# Tuning a minibinder against a RelE/ParE family toxin

The target is a type II toxin-antitoxin system RelE/ParE family toxin from a Flavobacteriales bacterium.

Target sequence: MKLLISEYAAGRLDDIWDYYATEAGEHVAERVTDQILGDVEWLLHHPRGGQYEPLLDHLGLGHRRKVSGNYKIIYRIIDDLIFISDIFDSRQDPEKMVW

Starting minibinder: QRSFWFIMPFRPSGPEPALEALRNADNPELAKEIVAEIVREELGEEVRSVRLLPPPGRRRRRFEVETARRRLRITLFPRANSPWVLVSVEDLDQ

Structure prediction before any mutation:
């Protein structure tokens, strides 16, 4: 399996770091973003390990989620490719999720 | 329009100072050694040059690599509690 992260999702990770660095300190930002990156790496070995994302079922494209703390790694499997479209804050309006 | 990225875990073989420099973003020039190692070992391509690009964020570091075959944009995603680094590769000639 190969793994692809969209530029949008990578930018979300930058935003998450900046948020926690400001609100709680750089050590916390590092811990939160490192956990997300570890879960991204986990998906490479467990591509079907995330549950289907019910909020995206209407698209019919097979979107899944891997929960990582307060965030969801939004992804789908396209042939032999794991495509990550978003790293979404579960506490925010689901309409802001990118797919 | 989506960018094509290719993510792989990579365990650098370089000395701990290069890994620490990458994690702390203190000396991105040392990270060029890690990038060259990735291209040689994981992609099997001969490195002609590595140029540091403006970083896309505080923790990510981005490089343009010229190989014998093509130009690549490589982004490093360091892990805080692991000797592994996540690597994103984009073929700039595609």
């Amino acid at each position: 399996m190969k793994l692809l992260i969209s530029e949008y999702a990578a930018g979300r990770l930058d935003d998450i770091w900046d948020y926690y660095a400001t609100e709680a300190g750089e050590h916390v930002a590092e811990r939160v973003t490192d956990q997300i990156l570890g879960d991204v790496e986990w998906l490479l070995h467990h591509p079907r390990g995330g549950q289907y994302e019910p909020l995206l079922d209407h698209l019919g494209l097979g979107h899944r989620r891997k929960v990582s703390g307060n965030y969801k790694i939004i992804y789908r499997i396209i042939d032999d490719l794991i495509f990550i479209s978003d790293i979404f804050d579960s506490r925010q309006d689901p309409e802001k999720m990118v797919w | 329009q989506r960018s094509f990225w290719f993510i792989m875990p990579f365990r650098p073989s370089g000395p701990e100072p290069a890994l620490e420099a990458l994690r702390n973003a203190d000396n991105p020039e040392l990270a060029k050694e890690i990038v060259a190692e990735i291209v040689r070992e994981e992609l099997g391509e001969e490195v002609r040059s590595v140029r540091l690009l403006p970083p896309p964020g505080r923790r990510r570091r981005r490089f343009e690599v010229e190989t014998a075959r093509r130009r690549l944009r490589i982004t490093l995603f360091p892990r805080a509690n692991s000797p592994w680094v996540l690597v994103s590769v984009e073929d700039l000639d595609q």

All structures and outcomes here come from computer predictions, and none has been confirmed by experiment.

## Round 1: R58K/F77Y

What do two conservative swaps do? Predicted affinity is essentially unchanged, so the starting design remains the reference, the best design so far. In the binder's loop, K58 rests against target W17 as arginine did. On strand 4, Y77 keeps phenylalanine's contact with target L37 but loses A10.

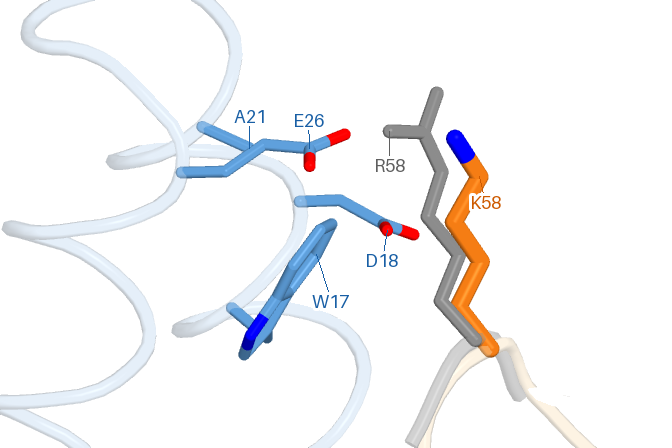
R58K near target W17 and E26, with the old side chain gray, the new one orange and target residues blue. These views use one predicted model apiece and draw its polar contacts as dashes; only those that persist from model to model count as bonds in the text.

## Round 2: R58I/N81R

What about moving a positive charge between loop positions? Predicted affinity holds level, and the reference stays. Binder I58 still leans on target W17, suggesting that this contact needs no charge. R81, like the asparagine before it, only grazes target D34.

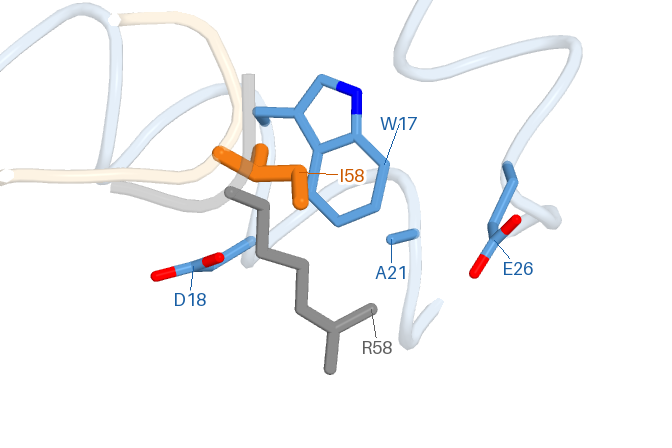
R58I beside target W17, D18 and E26.

## Round 3: R58Y/R79D

Can tyrosine and aspartate replace two loop arginines? Predicted affinity falls sharply, and no reliable pose emerges. Binder R79 had formed salt bridges with target D34 and E41, which aspartate would probably repel. Y58 may contribute too, and both swaps are dropped.

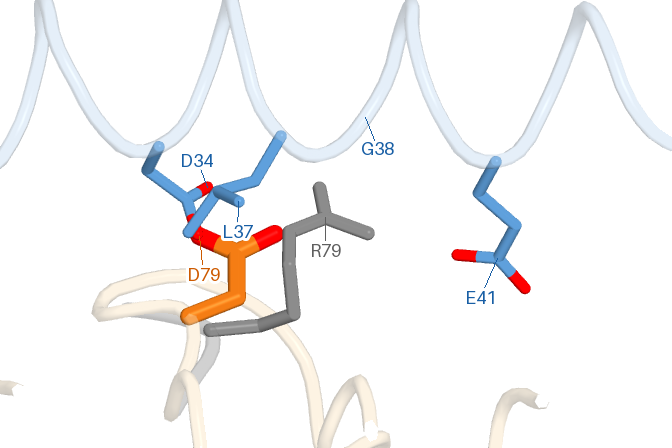
R79D overlaid on the reference pose, near target D34, L37 and E41.

## Round 4: W5Q/P9K

How do polar side chains fare on the binder's first strand? Predicted affinity rises, and this becomes the reference. Binder P9 lay against target E41 and L44, whereas K9 forms a salt bridge with E41 and a hydrogen bond to H45. Binder Q5 keeps tryptophan's contact with target L4 but loses E7. The lysine's polar bonds are a plausible cause, though neither swap is tested alone.

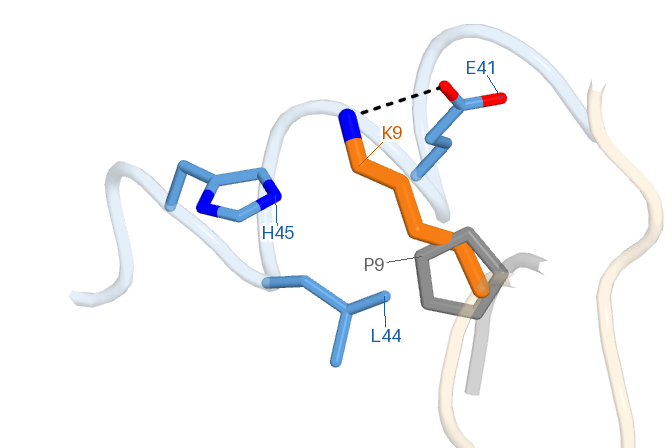
P9K with target E41, L44 and H45.

## Round 5: G57A/P78A

What happens with alanine at two loop positions? This is a poorer predicted binder, so it is set aside. Binder A57 sits closer against target D14 than glycine did, while A78, like proline, skims target L37. Binder A80 loses its packing against target D34, and L86 loses V40, perhaps because the loops settle differently.

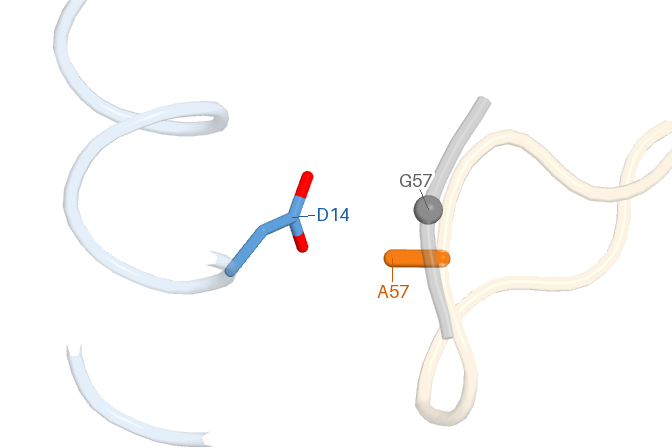
G57A next to target D14.

## Round 6: Q5H/M8E

Does strand 1 respond to histidine and glutamate? Predicted affinity hardly moves, and the reference stands. Binder Q5 touched target L4 and M8 brushed L44, but neither replacement makes a lasting contact. These side chains appear to contribute little.

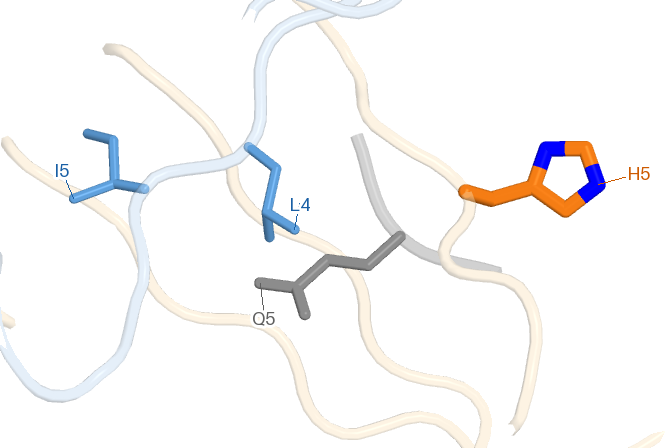
Q5H near target L4 and I5.

## Round 7: R59I/P78Q

How do isoleucine and glutamine suit the binder's loops? Predicted affinity is lower, and neither is kept. Binder I59 nestles against target L13, D14, W17 and T33 but gives up arginine's salt bridge to E30. Q78 remains at the fringe. The added packing may not make up for the lost charge.

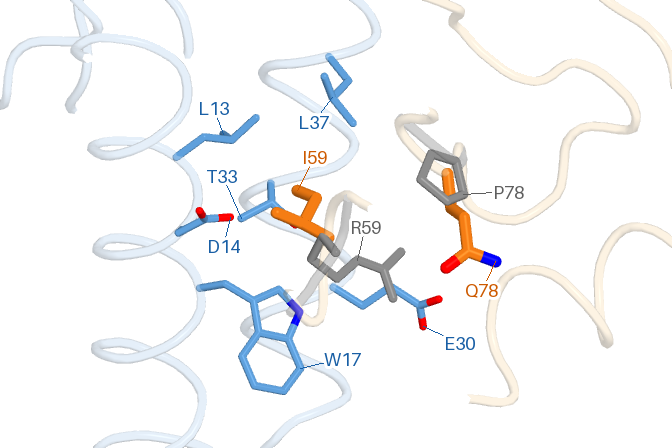
R59I/P78Q with target L13, W17, E30 and L37.

## Round 8: K9V/R60V

Can valine stand in for two basic residues? Predicted affinity falls, leaving the reference in place. Binder V9 loses the salt bridge to target E41 and the hydrogen bond to H45. In the loop, V60 contacts target A10, L13 and D14 but forfeits salt bridges with E7 and D14. Either loss could explain the result.

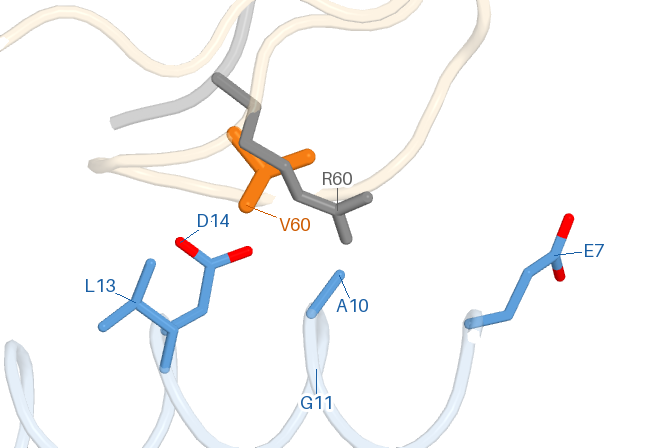
R60V among target E7, A10, L13 and D14.

## Round 9: G57N/N81K

What do asparagine and lysine bring to the loops? The variant is a poorer predicted binder and is discarded. Binder N57 hydrogen-bonds to target D14 and touches W17, while K81 loses the faint contact with D34. The whole pose shifts, making the cause hard to locate.

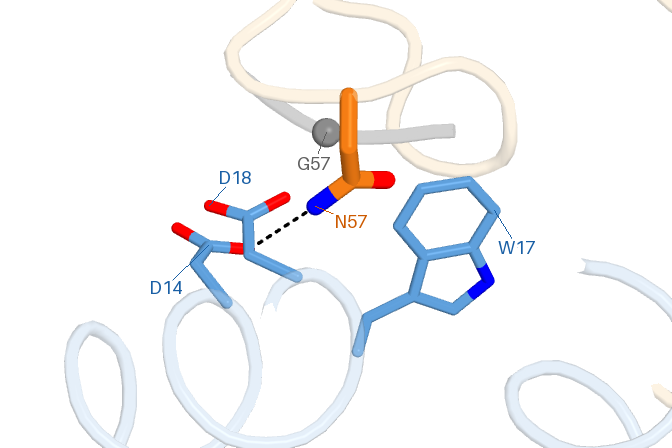
G57N near target D14 and W17, with the old binder overlaid on the new pose.

## Round 10: R59E/L86F

What about a charge reversal alongside a larger hydrophobic residue? Predicted affinity is far lower, with no dependable pose, and the reference stays. Binder E59 would likely repel target E30, the arginine's former partner. On strand 5, phenylalanine may fit poorly where L86 met target L37, V40 and E41.

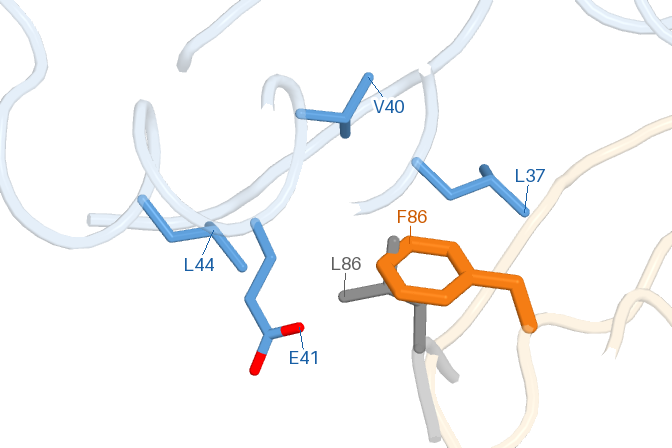
L86F beside target L37, V40 and E41.

## Round 11: I7W/R79Y

How do aromatic rings fare on strand 1 and in a loop? Predicted affinity falls, so both are left behind. Binder W7 preserves the backbone hydrogen bond with target L3 and adds contact with L4. Y79 hydrogen-bonds to the target's L37 backbone but loses arginine's salt bridges to D34 and E41, the more apparent cost.

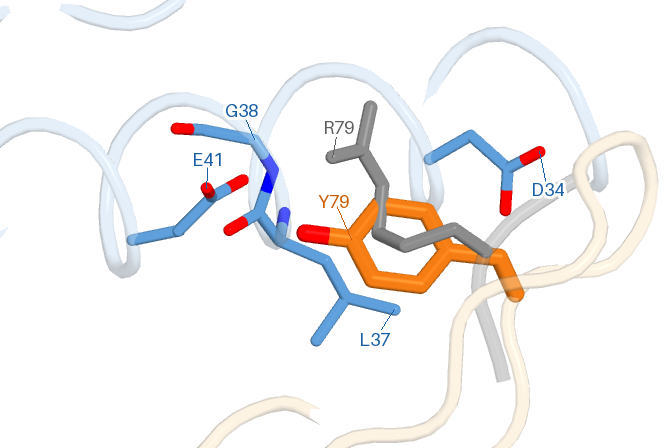
R79Y with target D34, L37 and E41.

## Round 12: S82M/L86F

What does L86F do when paired with S82M? Predicted affinity is lower, and the reference is retained. Binder loop position 82 has no stable target contact with either side chain. F86 keeps target L37 and E41 but loses V40, suggesting that leucine fits this helix surface better.

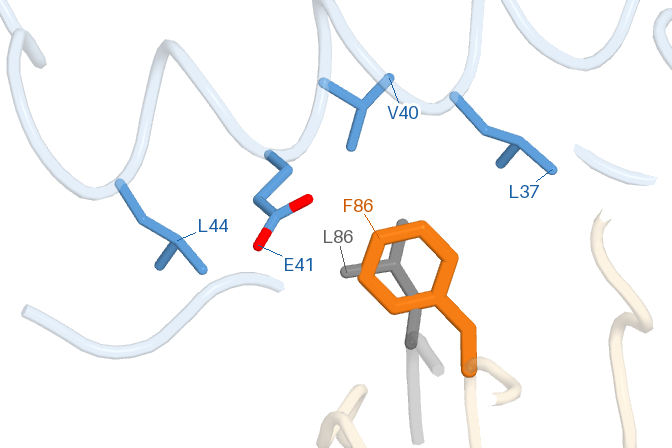
L86F against target L37, V40, E41 and L44.

## Round 13: K9N/R60I

Can asparagine and isoleucine fill positions 9 and 60? They make a poorer predicted binder and are not adopted. Binder N9 hydrogen-bonds to target E41 but lacks the salt bridge and the H45 contact. I60 touches target A10 and D14 without arginine's charge pairing. As in round 8, neutral residues seem less suited to these acidic surroundings.

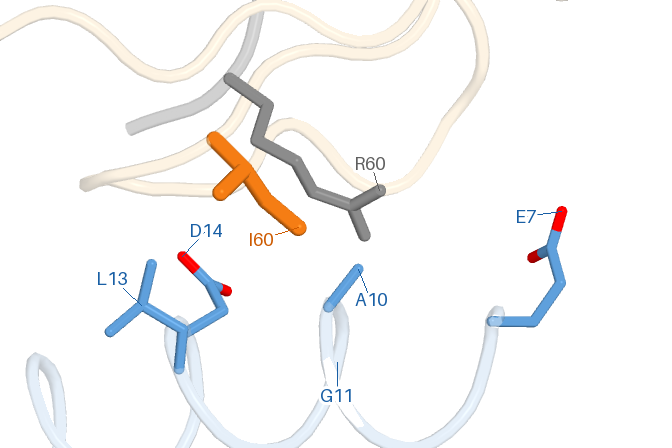
R60I near target E7, A10 and D14.

## Round 14: M8I/L86R

What follows from isoleucine on strand 1 and arginine on strand 5? Predicted affinity falls steeply, the pose becomes uncertain, and the reference stays. Binder M8 was peripheral, so suspicion falls on R86. Although target E41 is nearby, this swap would put a charge against hydrophobic L37 and V40.

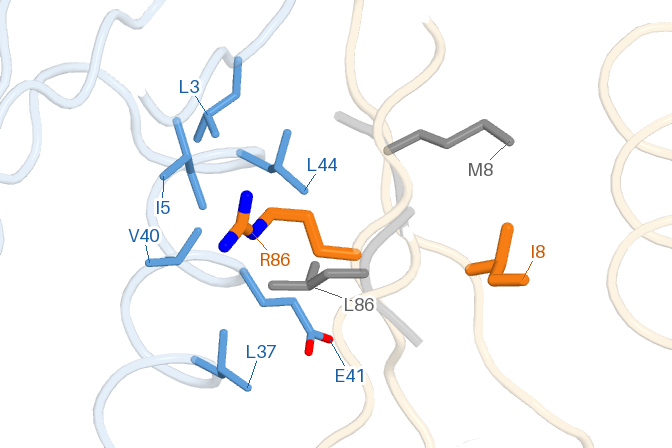
M8I/L86R overlaid on the reference pose, with target L3, L37, V40 and L44.

## Round 15: F6A/G57E

What if strand 1 loses a ring and a loop gains an acid? Predicted affinity is about the same, so the reference holds. Binder F6 rested on target K2, whereas A6 just brushes L3. E57 has no persistent target contact. Neither the ring nor the glycine seems essential.

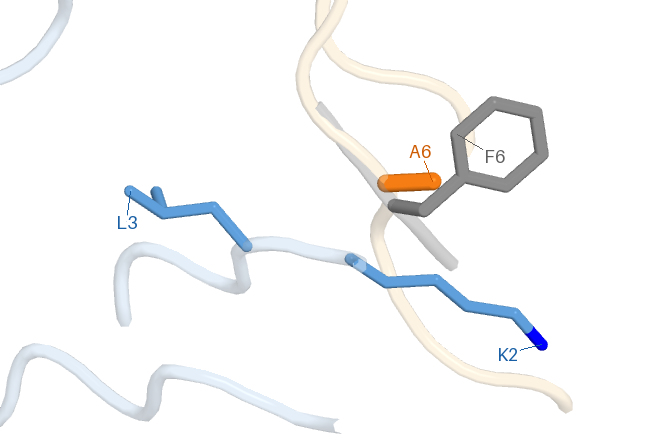
F6A beside target K2 and L3.

## Round 16: R59K/N81D

How do lysine and aspartate work in the loops? Predicted affinity is much higher, making this the new reference. Binder K59 leaves target W17 to lie along L13, T33 and L37, keeping the E30 salt bridge and adding another to D34. Binder D81 gains a backbone hydrogen bond to target D34 despite their like charges, while binder R79 loses its D34 bridge. Lysine's blend of packing and charge may drive the gain, but the swaps are not separated.

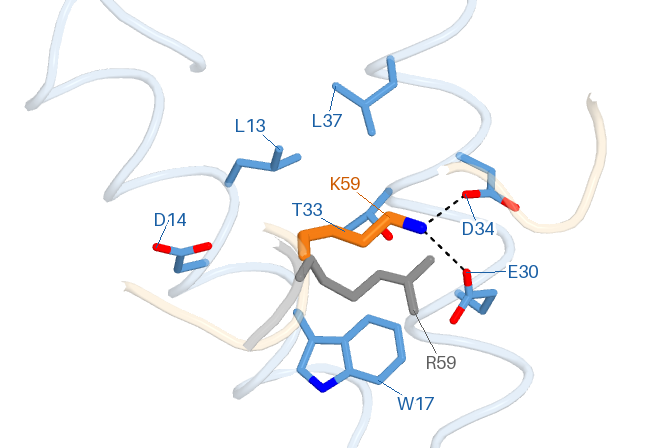
R59K among target L13, E30, T33, D34 and L37.

## Round 17: S3G/A80S

What do two small loop swaps change? Predicted affinity stays level, and the reference is kept. Binder position 3 has no regular target contact either way. S80 retains alanine's contacts and adds a hydrogen bond to target D34, but binder D81 loses its own, a possibly even trade.

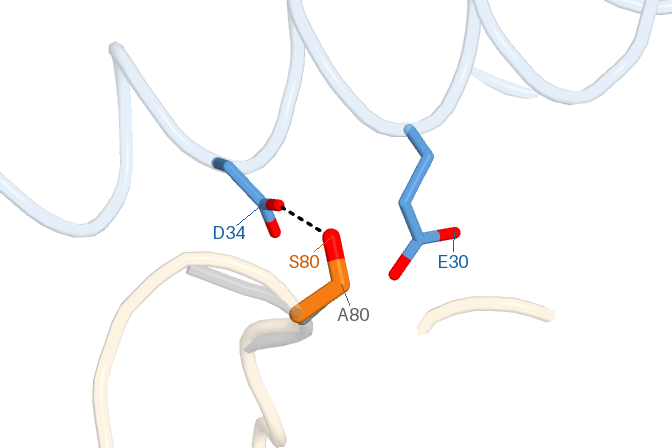
A80S next to target E30 and D34.

## What this target wants

The best design comes from round 16 and carries W5Q/P9K/R59K/N81D. It is a far better predicted binder than the start, with a confidently modelled interface.

Final minibinder: QRSFQFIMKFRPSGPEPALEALRNADNPELAKEIVAEIVREELGEEVRSVRLLPPPGRKRRRFEVETARRRLRITLFPRADSPWVLVSVEDLDQ

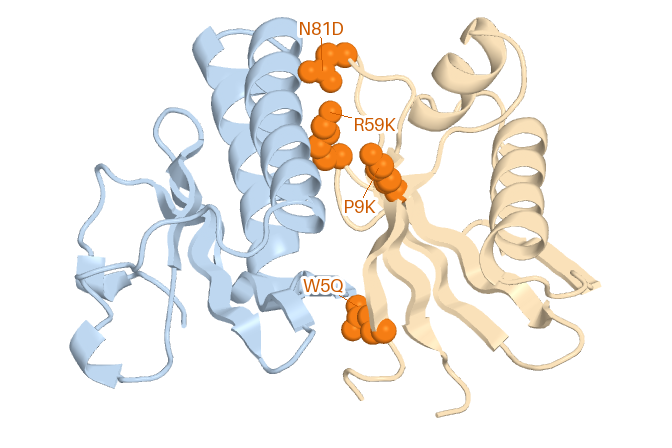
The final complex, with the target pale blue, the binder pale orange and changed side chains as orange spheres.

The predictions favor long, positively charged side chains facing the target's acidic helices. Binder K9 pairs with target E41, K59 with E30 and D34, R60 with E7 and D14, R62 with E7, and R79 with E41.

Hydrophobic and backbone contacts complete the interface. Binder I7 pairs with the target strand at L3, F77 covers target A10, L13 and L37, and L86 meets V40. The backbones of binder A80 and D81 bond to target D34. Binder positions 5, 6 and 58 appear more flexible in what they accept.

Since every swap came with a partner, individual effects remain inferences. Still, the predictions argue against acids at binder positions 59 and 79, neutral replacements at 9, 59, 60 and 79, and phenylalanine or arginine at 86.